# Designing a minibinder against cytochrome c oxidase assembly factor 6 homolog

The target is cytochrome c oxidase assembly factor 6 homolog from Bursaphelenchus.

Target sequence: MSSEVPETSLKTNRKECYRARDEYLNCMDENEGDEKKCRALMVQFKSKCPASWVPHFIRKHEFGKYKNKLVEEGVLSADEKYMGTKKV

Starting binder sequence: SEEAFEKAIKKLMDEIGPDLSPGERKAVKEYIKNVQKRYPGSPPKKAKVIVWSAYLDFVEKYIFPD

Co-folded model of the target and the binder:
Amino acid sequence: MSSEVPETSLKTNRKECYRARDEYLNCMDENEGDEKKCRALMVQFKSKCPASWVPHFIRKHEFGKYKNKLVEEGVLSADEKYMGTKKV
Amino acid sequence: SEEAFEKAIKKLMDEIGPDLSPGERKAVKEYIKNVQKRYPGSPPKKAKVIVWSAYLDFVEKYIFPD
């Protein structure tokens, strides 16, 4: 599999990266953060995504959980979870 | 408030700044400053949400390849 940096090959790999990301993150959520149970999925996540994307998606996921906590605590309304984000 | 946003941006840069080039750090700060204009008077916890949300969107939009 080519690791060259043409824009076309990077777009082709996005779906595989996103799938591996979601499998890893779901595993971590289901297992209360027990990395040992999700280690094979982390290997897949790292293999399918550019190296800089891995920590980014983990940060984004944890931040999403932080926002949910703020809504539950009444600090944010549900609409305020989207403050600062790009419009769809 | 303006002070709440400045503190949130500083904490963000302390945590993720080493992962960014000097040019990327400048660009993300400018992006966040434009976003924060939509939310004057925000208290500290809302400023944190706004700053981090803007940062995460910036990375995907402007740093990641298409």
């Amino acid at each position: 599999m080519s690791s060259e940096v043409p824009e076309t090959s990077l777009k082709t790999n996005r779906k595989e990266c996103y799938r591996a990301r979601d499998e890893y993150l779901n595993c971590m959520d289901e297992n209360e953060g027990d990395e040992k149970k999700c280690r094979a999925l982390m290997v897949q996540f790292k293999s399918k995504c550019p190296a800089s994307w891995v920590p980014h998606f983990i940060r984004k996921h944890e931040f999403g959980k932080y926002k949910n906590k703020l809504v539950e605590e009444g600090v944010l309304s549900a609409d305020e979870k989207y403050m600062g984000t790009k419009k769809v | 408030s303006e002070e709440a946003f400045e503190k949130a941006i500083k904490k963000l840069m302390d945590e993720i700044g080493p992962d960014l080039s000097p040019g990327e750090r400048k660009a993300v700060k400018e992006y966040i400053k434009n976003v924060q204009k939509r939310y004057p008077g925000s208290p500290p916890k809302k400023a944190k949400v706004i700053v981090w949300s803007a940062y995460l969107d910036f990375v995907e939009k402007y740093i990641f390849p298409d």

All structures and binding outcomes here are computational estimates, and none has been measured.

1. The first round makes W52E in the binder's helix 3, and predicted affinity rises. The tryptophan lies against target F63; the glutamate keeps that contact and adds a salt bridge to target R59. Binder E15 also pairs with R59, while binder I16 and D19 lose their contacts with it. The gain probably comes from placing a negative charge beside the arginine without giving up the aromatic neighbour. This design becomes the baseline.

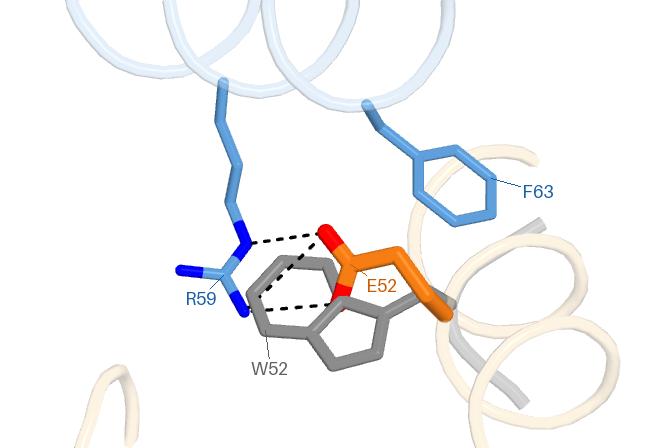
W52E beside target R59 and F63, with the old side chain in gray, the new one in orange and target residues in blue. Throughout, dashed lines are the polar contacts of just the one model drawn; the description keeps to bonds found in a majority of the models.

2. D19F, in binder helix 1, is expected to reduce affinity. Neither the aspartate nor the phenylalanine makes steady contact with the target, so the contacts do not explain the loss. The baseline keeps D19.

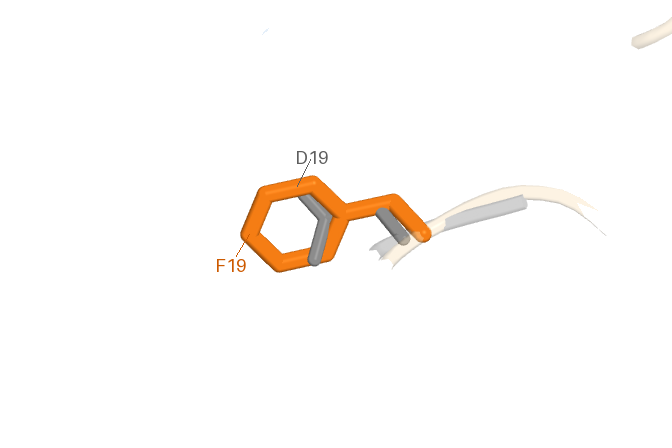
D19F, with no target residue close enough to be drawn.

3. E52W and D57N are made together in helix 3, and predicted affinity falls. The restored tryptophan rests on target R59 and F63 but cannot form the glutamate's salt bridge. At binder position 57, a hydrogen bond shifts from the backbone of target K86 to that of T85. Binder I16 and D19 regain R59. Since this reverses round 1, losing E52 is the likelier cause, and neither mutation is kept.

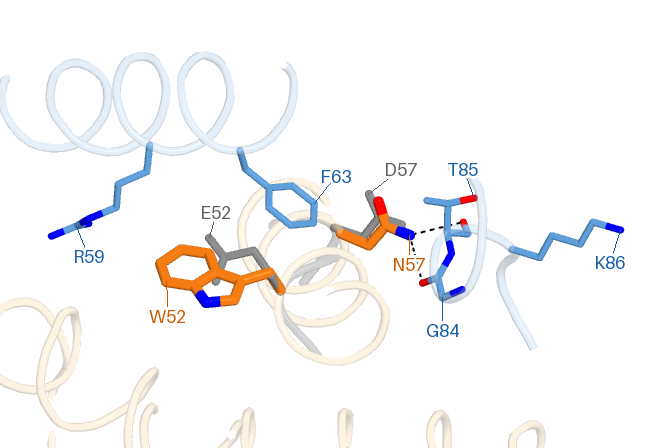
E52W and D57N with target R59, F63, T85 and K86.

4. With F64L at the end of helix 3 and D66M in the binder's tail, predicted affinity rises. Leucine covers the same target residues as phenylalanine: S52, W53 and H56. Methionine trades the aspartate's backbone hydrogen bond to target R14 for packing against W53, and the backbone of binder P65 also switches from R14 to W53. A closer fit around this tryptophan may help, although the round cannot separate the two mutations. Both enter the baseline.

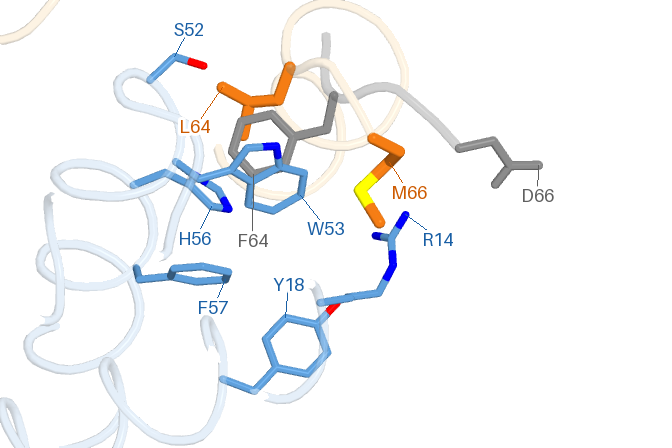
F64L and D66M near target R14, S52, W53 and H56.

5. The helix 3 pair E52K and D57Q is expected to reduce affinity sharply. Lysine still touches target F63, but it loses the salt bridge and brings a positive charge near target R59. Glutamine preserves the hydrogen bond to the backbone of target K86 and adds packing on T85 and K86. The charge reversal is the more plausible culprit, and the baseline stands.

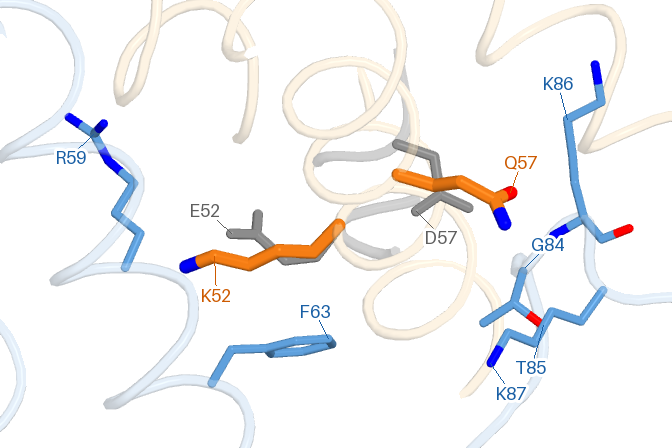
E52K and D57Q with target R59, F63, T85 and K86.

6. Combining D19F in helix 1 with S53N in helix 3 leaves predicted affinity about the same. Binder position 19 again has no steady partner. S53 touches target F63 and G84 and hydrogen-bonds to the M83 backbone. Asparagine gives up F63, keeps the rest, adds hydrogen bonds to target K67 and the K81 backbone, and reaches T85. Because D19F alone was unfavorable, N53 may be offsetting it. The pair is not adopted.

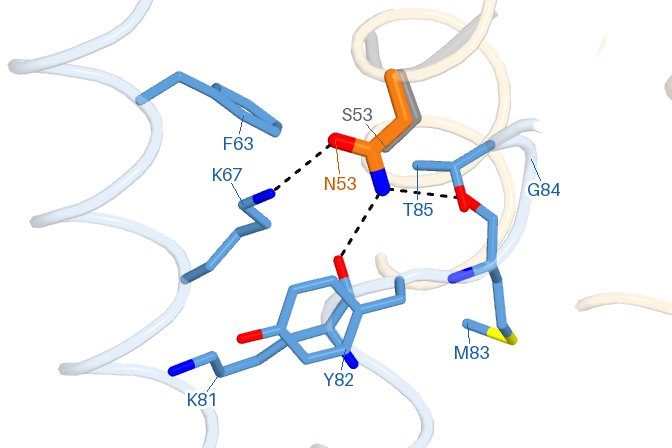
S53N among target F63, K67, K81, M83, G84 and T85.

7. The next mutation is I16T in helix 1, and predicted affinity falls steeply. Isoleucine only grazes target R59, whereas threonine packs against it, so the local contacts do not account for the result. Farther away, binder Y39 and S53 lose packing on target G84, and binder K48 leaves target Y66. A smaller, more polar residue may disturb how the binder's helices sit together. I16 stays.

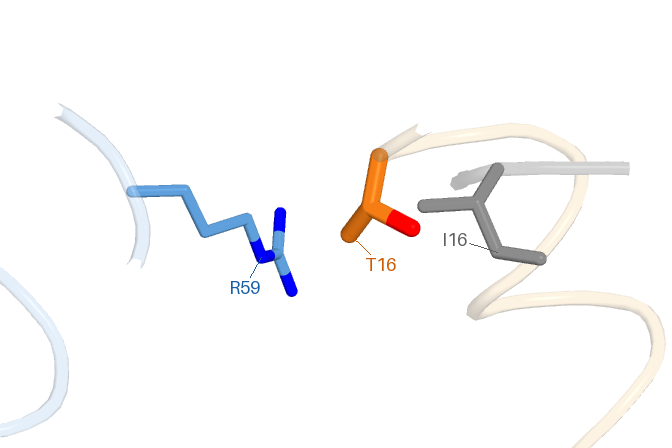
I16T next to target R59.

8. A54M and E60K, both in helix 3, bring a large fall in predicted affinity. In the baseline, A54 lightly touches target G84, while E60 contacts target W53 and H56 and forms a salt bridge with target K60. The mutant cannot be placed on the target with confidence, so its contacts are unknown. Lysine facing lysine could repel, and methionine could crowd the target's loop. Both mutations are discarded.

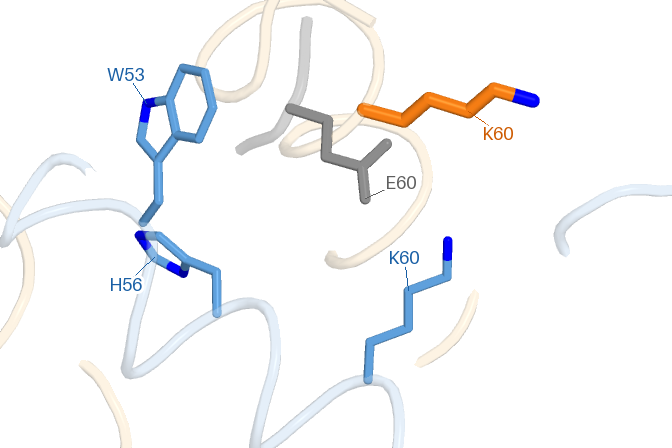
E60K with target W53, H56 and K60.

9. This round pairs S53D with L64I in helix 3, and predicted affinity falls. Aspartate gains a salt bridge to target K67 but loses serine's hydrogen bond to the M83 backbone, along with the F63 contact. Unlike serine or asparagine, its side chain cannot donate a hydrogen bond to a backbone carbonyl. Isoleucine retains target W53 and H56 but loses S52. Either change could be responsible, and the baseline is unchanged.

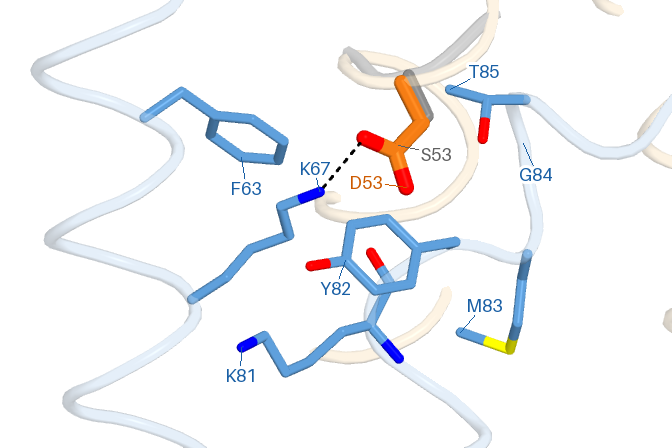
S53D among target F63, K67, M83, G84 and T85.

10. D57N alone, in helix 3, has little effect on predicted affinity. The aspartate's hydrogen bond to the backbone of target K86 gives way to a glancing contact. That bond therefore seems dispensable, which strengthens the case against E52W in round 3. The baseline retains D57.

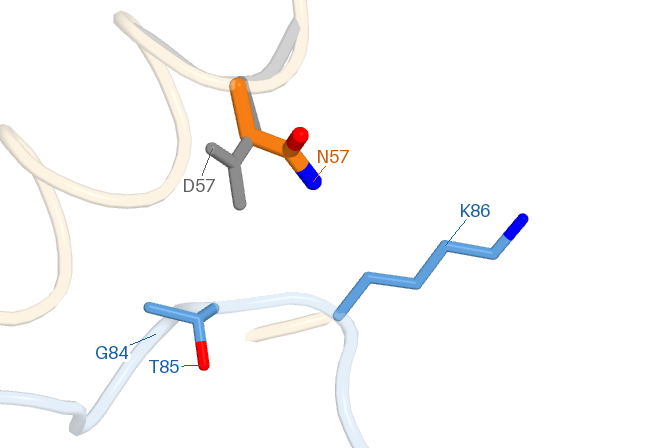
D57N beside target G84, T85 and K86.

11. Together, E52Q and L64E in helix 3 are expected to reduce affinity greatly. Glutamine resembles glutamate in shape and still meets target F63, but it has no charge to pair with R59. Glutamate at binder position 64 keeps only target W53, losing S52 and H56, and binder P65 loses its backbone bond to W53. Removing a salt bridge and putting a charge on an aromatic patch could both be costly. Neither mutation is carried forward.

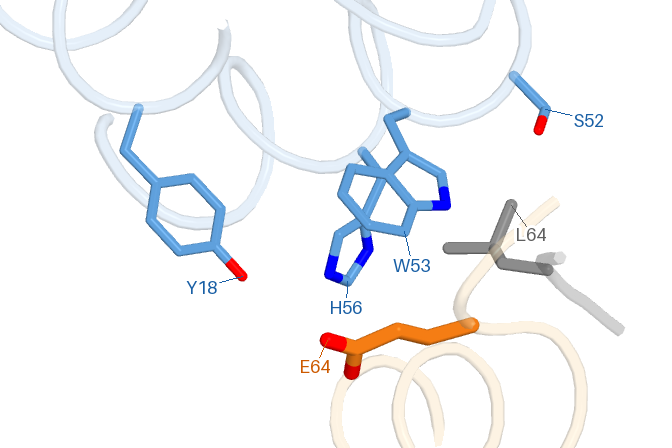
L64E near target Y18, S52, W53 and H56.

12. After M66E at the binder's C terminus, predicted affinity is essentially unchanged. Methionine lies against target W53, whereas glutamate finds no lasting partner. The terminal side chain thus appears to contribute little, and its packing is unlikely to explain round 4 by itself. M66 remains.

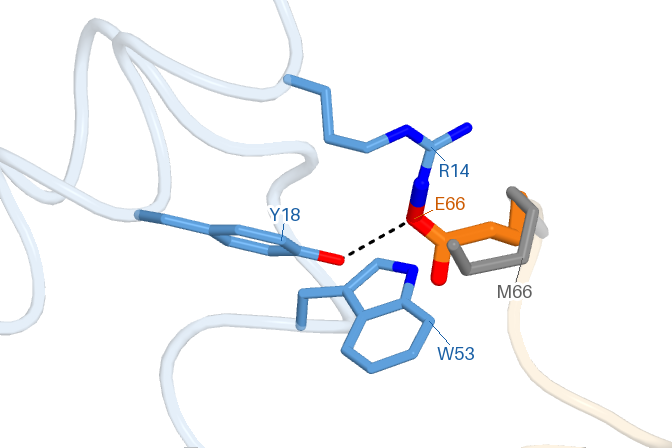
M66E with target R14, Y18 and W53.

13. E52I and E60D are introduced in helix 3, and predicted affinity falls heavily. Isoleucine keeps target F63, but target R59 loses its salt bridges to both binder position 52 and binder E15. The shorter aspartate still pairs with target K60 but no longer reaches W53 or H56. The result fits a need for negative charge at position 52, though E60D may share the blame. The baseline holds.

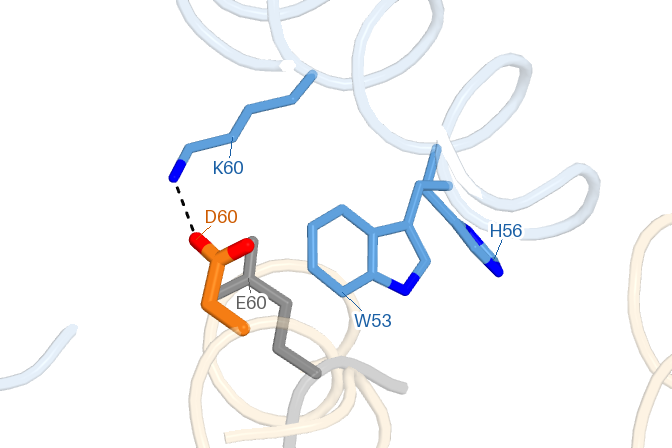
E60D with target W53, H56 and K60.

14. Y39Q, in the loop before helix 3, and V49M, within that helix, are expected to reduce affinity substantially. Tyrosine packs against target M83 and G84 and hydrogen-bonds to the G84 backbone; glutamine keeps only M83. Methionine adds target L76 and M83 to valine's contacts with F63 and K67. Meanwhile, binder V35, K46 and D57 lose contacts along target M83 to K86. A looser grip on that loop may outweigh the added packing, and both mutations are dropped.

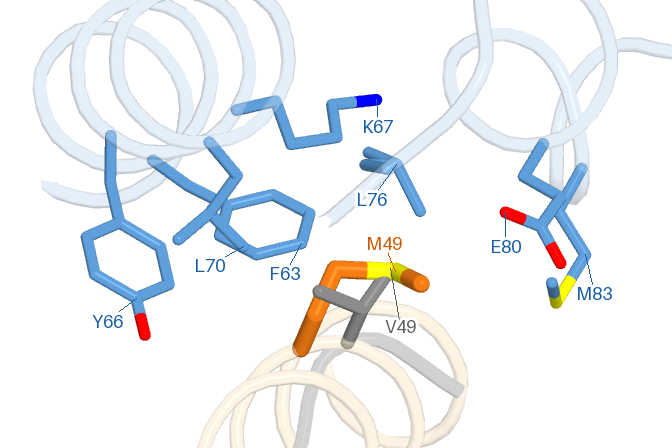
V49M among target F63, K67, L76 and M83.

15. S53N in helix 3 is now combined with P65K in the tail, and predicted affinity rises. As in round 6, asparagine hydrogen-bonds to target K67 and the backbones of K81 and M83, where serine bonds only to M83. Lysine gives up proline's contacts with target W53 and just brushes R14, while binder M66 gains target F57. The amide's ability to both donate and accept hydrogen bonds is a plausible source of the gain, but neither mutation is tested alone. Both join the baseline.

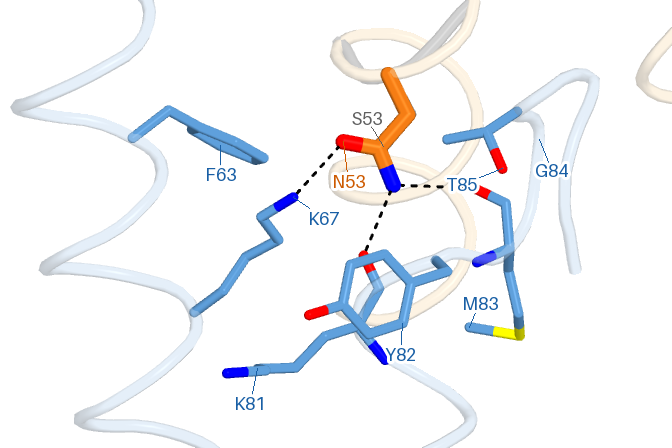
S53N with target K67, K81, M83, G84 and T85.

16. L64F restores the original residue at the end of helix 3, and predicted affinity barely moves. Both side chains cover target S52, W53 and H56, so this patch seems to accept either hydrophobic shape. Taken with round 12, this leaves the gain in round 4 without a clear single cause. The baseline keeps L64.

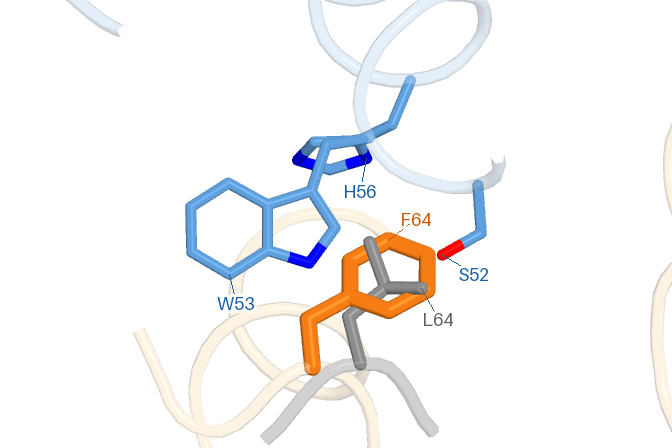
L64F against target S52, W53 and H56.

17. With E60S in helix 3, predicted affinity holds roughly steady. Serine loses the glutamate's hydrogen bond to target H56 and its salt bridge to target K60, leaving only faint contact with H56. Binder M66 now packs on that histidine and may compensate. These polar contacts appear optional here, which points toward E52I as the main cost in round 13. E60 is retained.

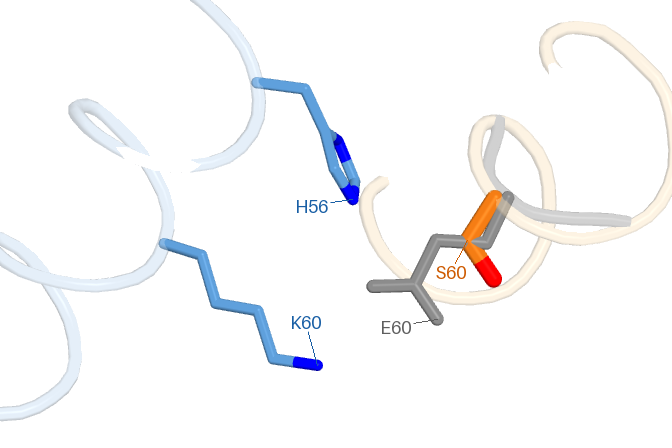
E60S near target H56 and K60.

18. E52K and A54Y, both in helix 3, are expected to reduce affinity markedly. Lysine again keeps target F63 without bridging to R59, and binder E15 loses its salt bridge too. Tyrosine presses on target G84, which alanine only skims, while binder V35 loses that contact. The charge reversal is a likely cause, as in round 5, but the added bulk cannot be cleared. Neither mutation is kept.

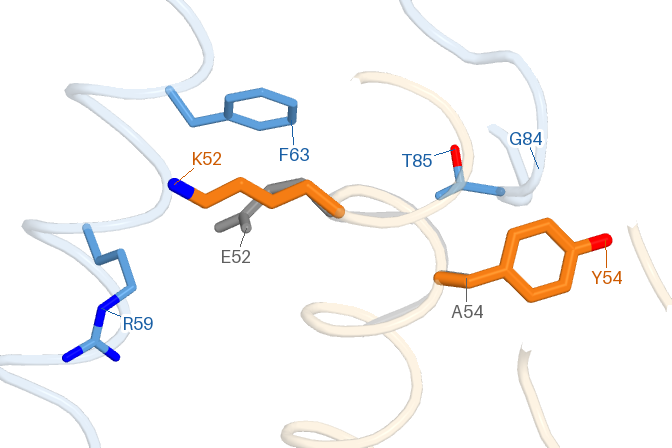
E52K and A54Y with target R59, F63, G84 and T85.

The best design overall comes from round 15. It carries W52E, S53N, F64L, P65K and D66M, with a confidently modelled interface and a predicted affinity far above that of the starting binder.

Final binder sequence: SEEAFEKAIKKLMDEIGPDLSPGERKAVKEYIKNVQKRYPGSPPKKAKVIVENAYLDFVEKYILKM

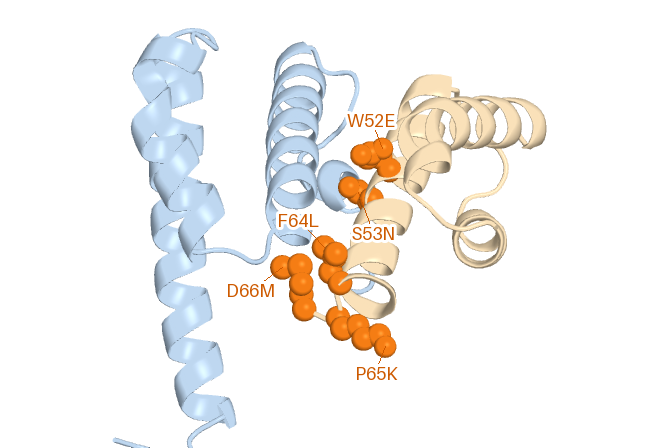
The final complex, with the target in pale blue, the binder in pale orange and the side chains that differ from the start as orange spheres.

The predictions favor a binder whose helix 3 spans the target's helical face and the loop from M83 to K86. The clearest preference is for glutamate at binder position 52, where it pairs with target R59 and lies against F63. Every design that replaces it has lower predicted affinity, although each also carries a second mutation. At position 53, the predictions favor a neutral polar side chain that can bond to the target's backbone, probably asparagine, which also reaches target K67. Position 64 suits leucine or phenylalanine against target S52, W53 and H56.

The favored design also keeps binder Y39 on target M83 and G84, V49 against target K67, and K46 paired with target E80, though none of these is tested alone. Binder positions 57, 60 and 66 tolerate asparagine, serine and glutamate respectively, so a modelled contact is not always a necessary one.

The predictions argue against I16T and D19F, even though those binder positions make little direct contact with the target, and against removing or reversing the charge at position 52. On the weaker evidence of paired mutations, they also discourage aspartate at 53, bulky residues at 54, lysine at 60, and glutamate or isoleucine at 64.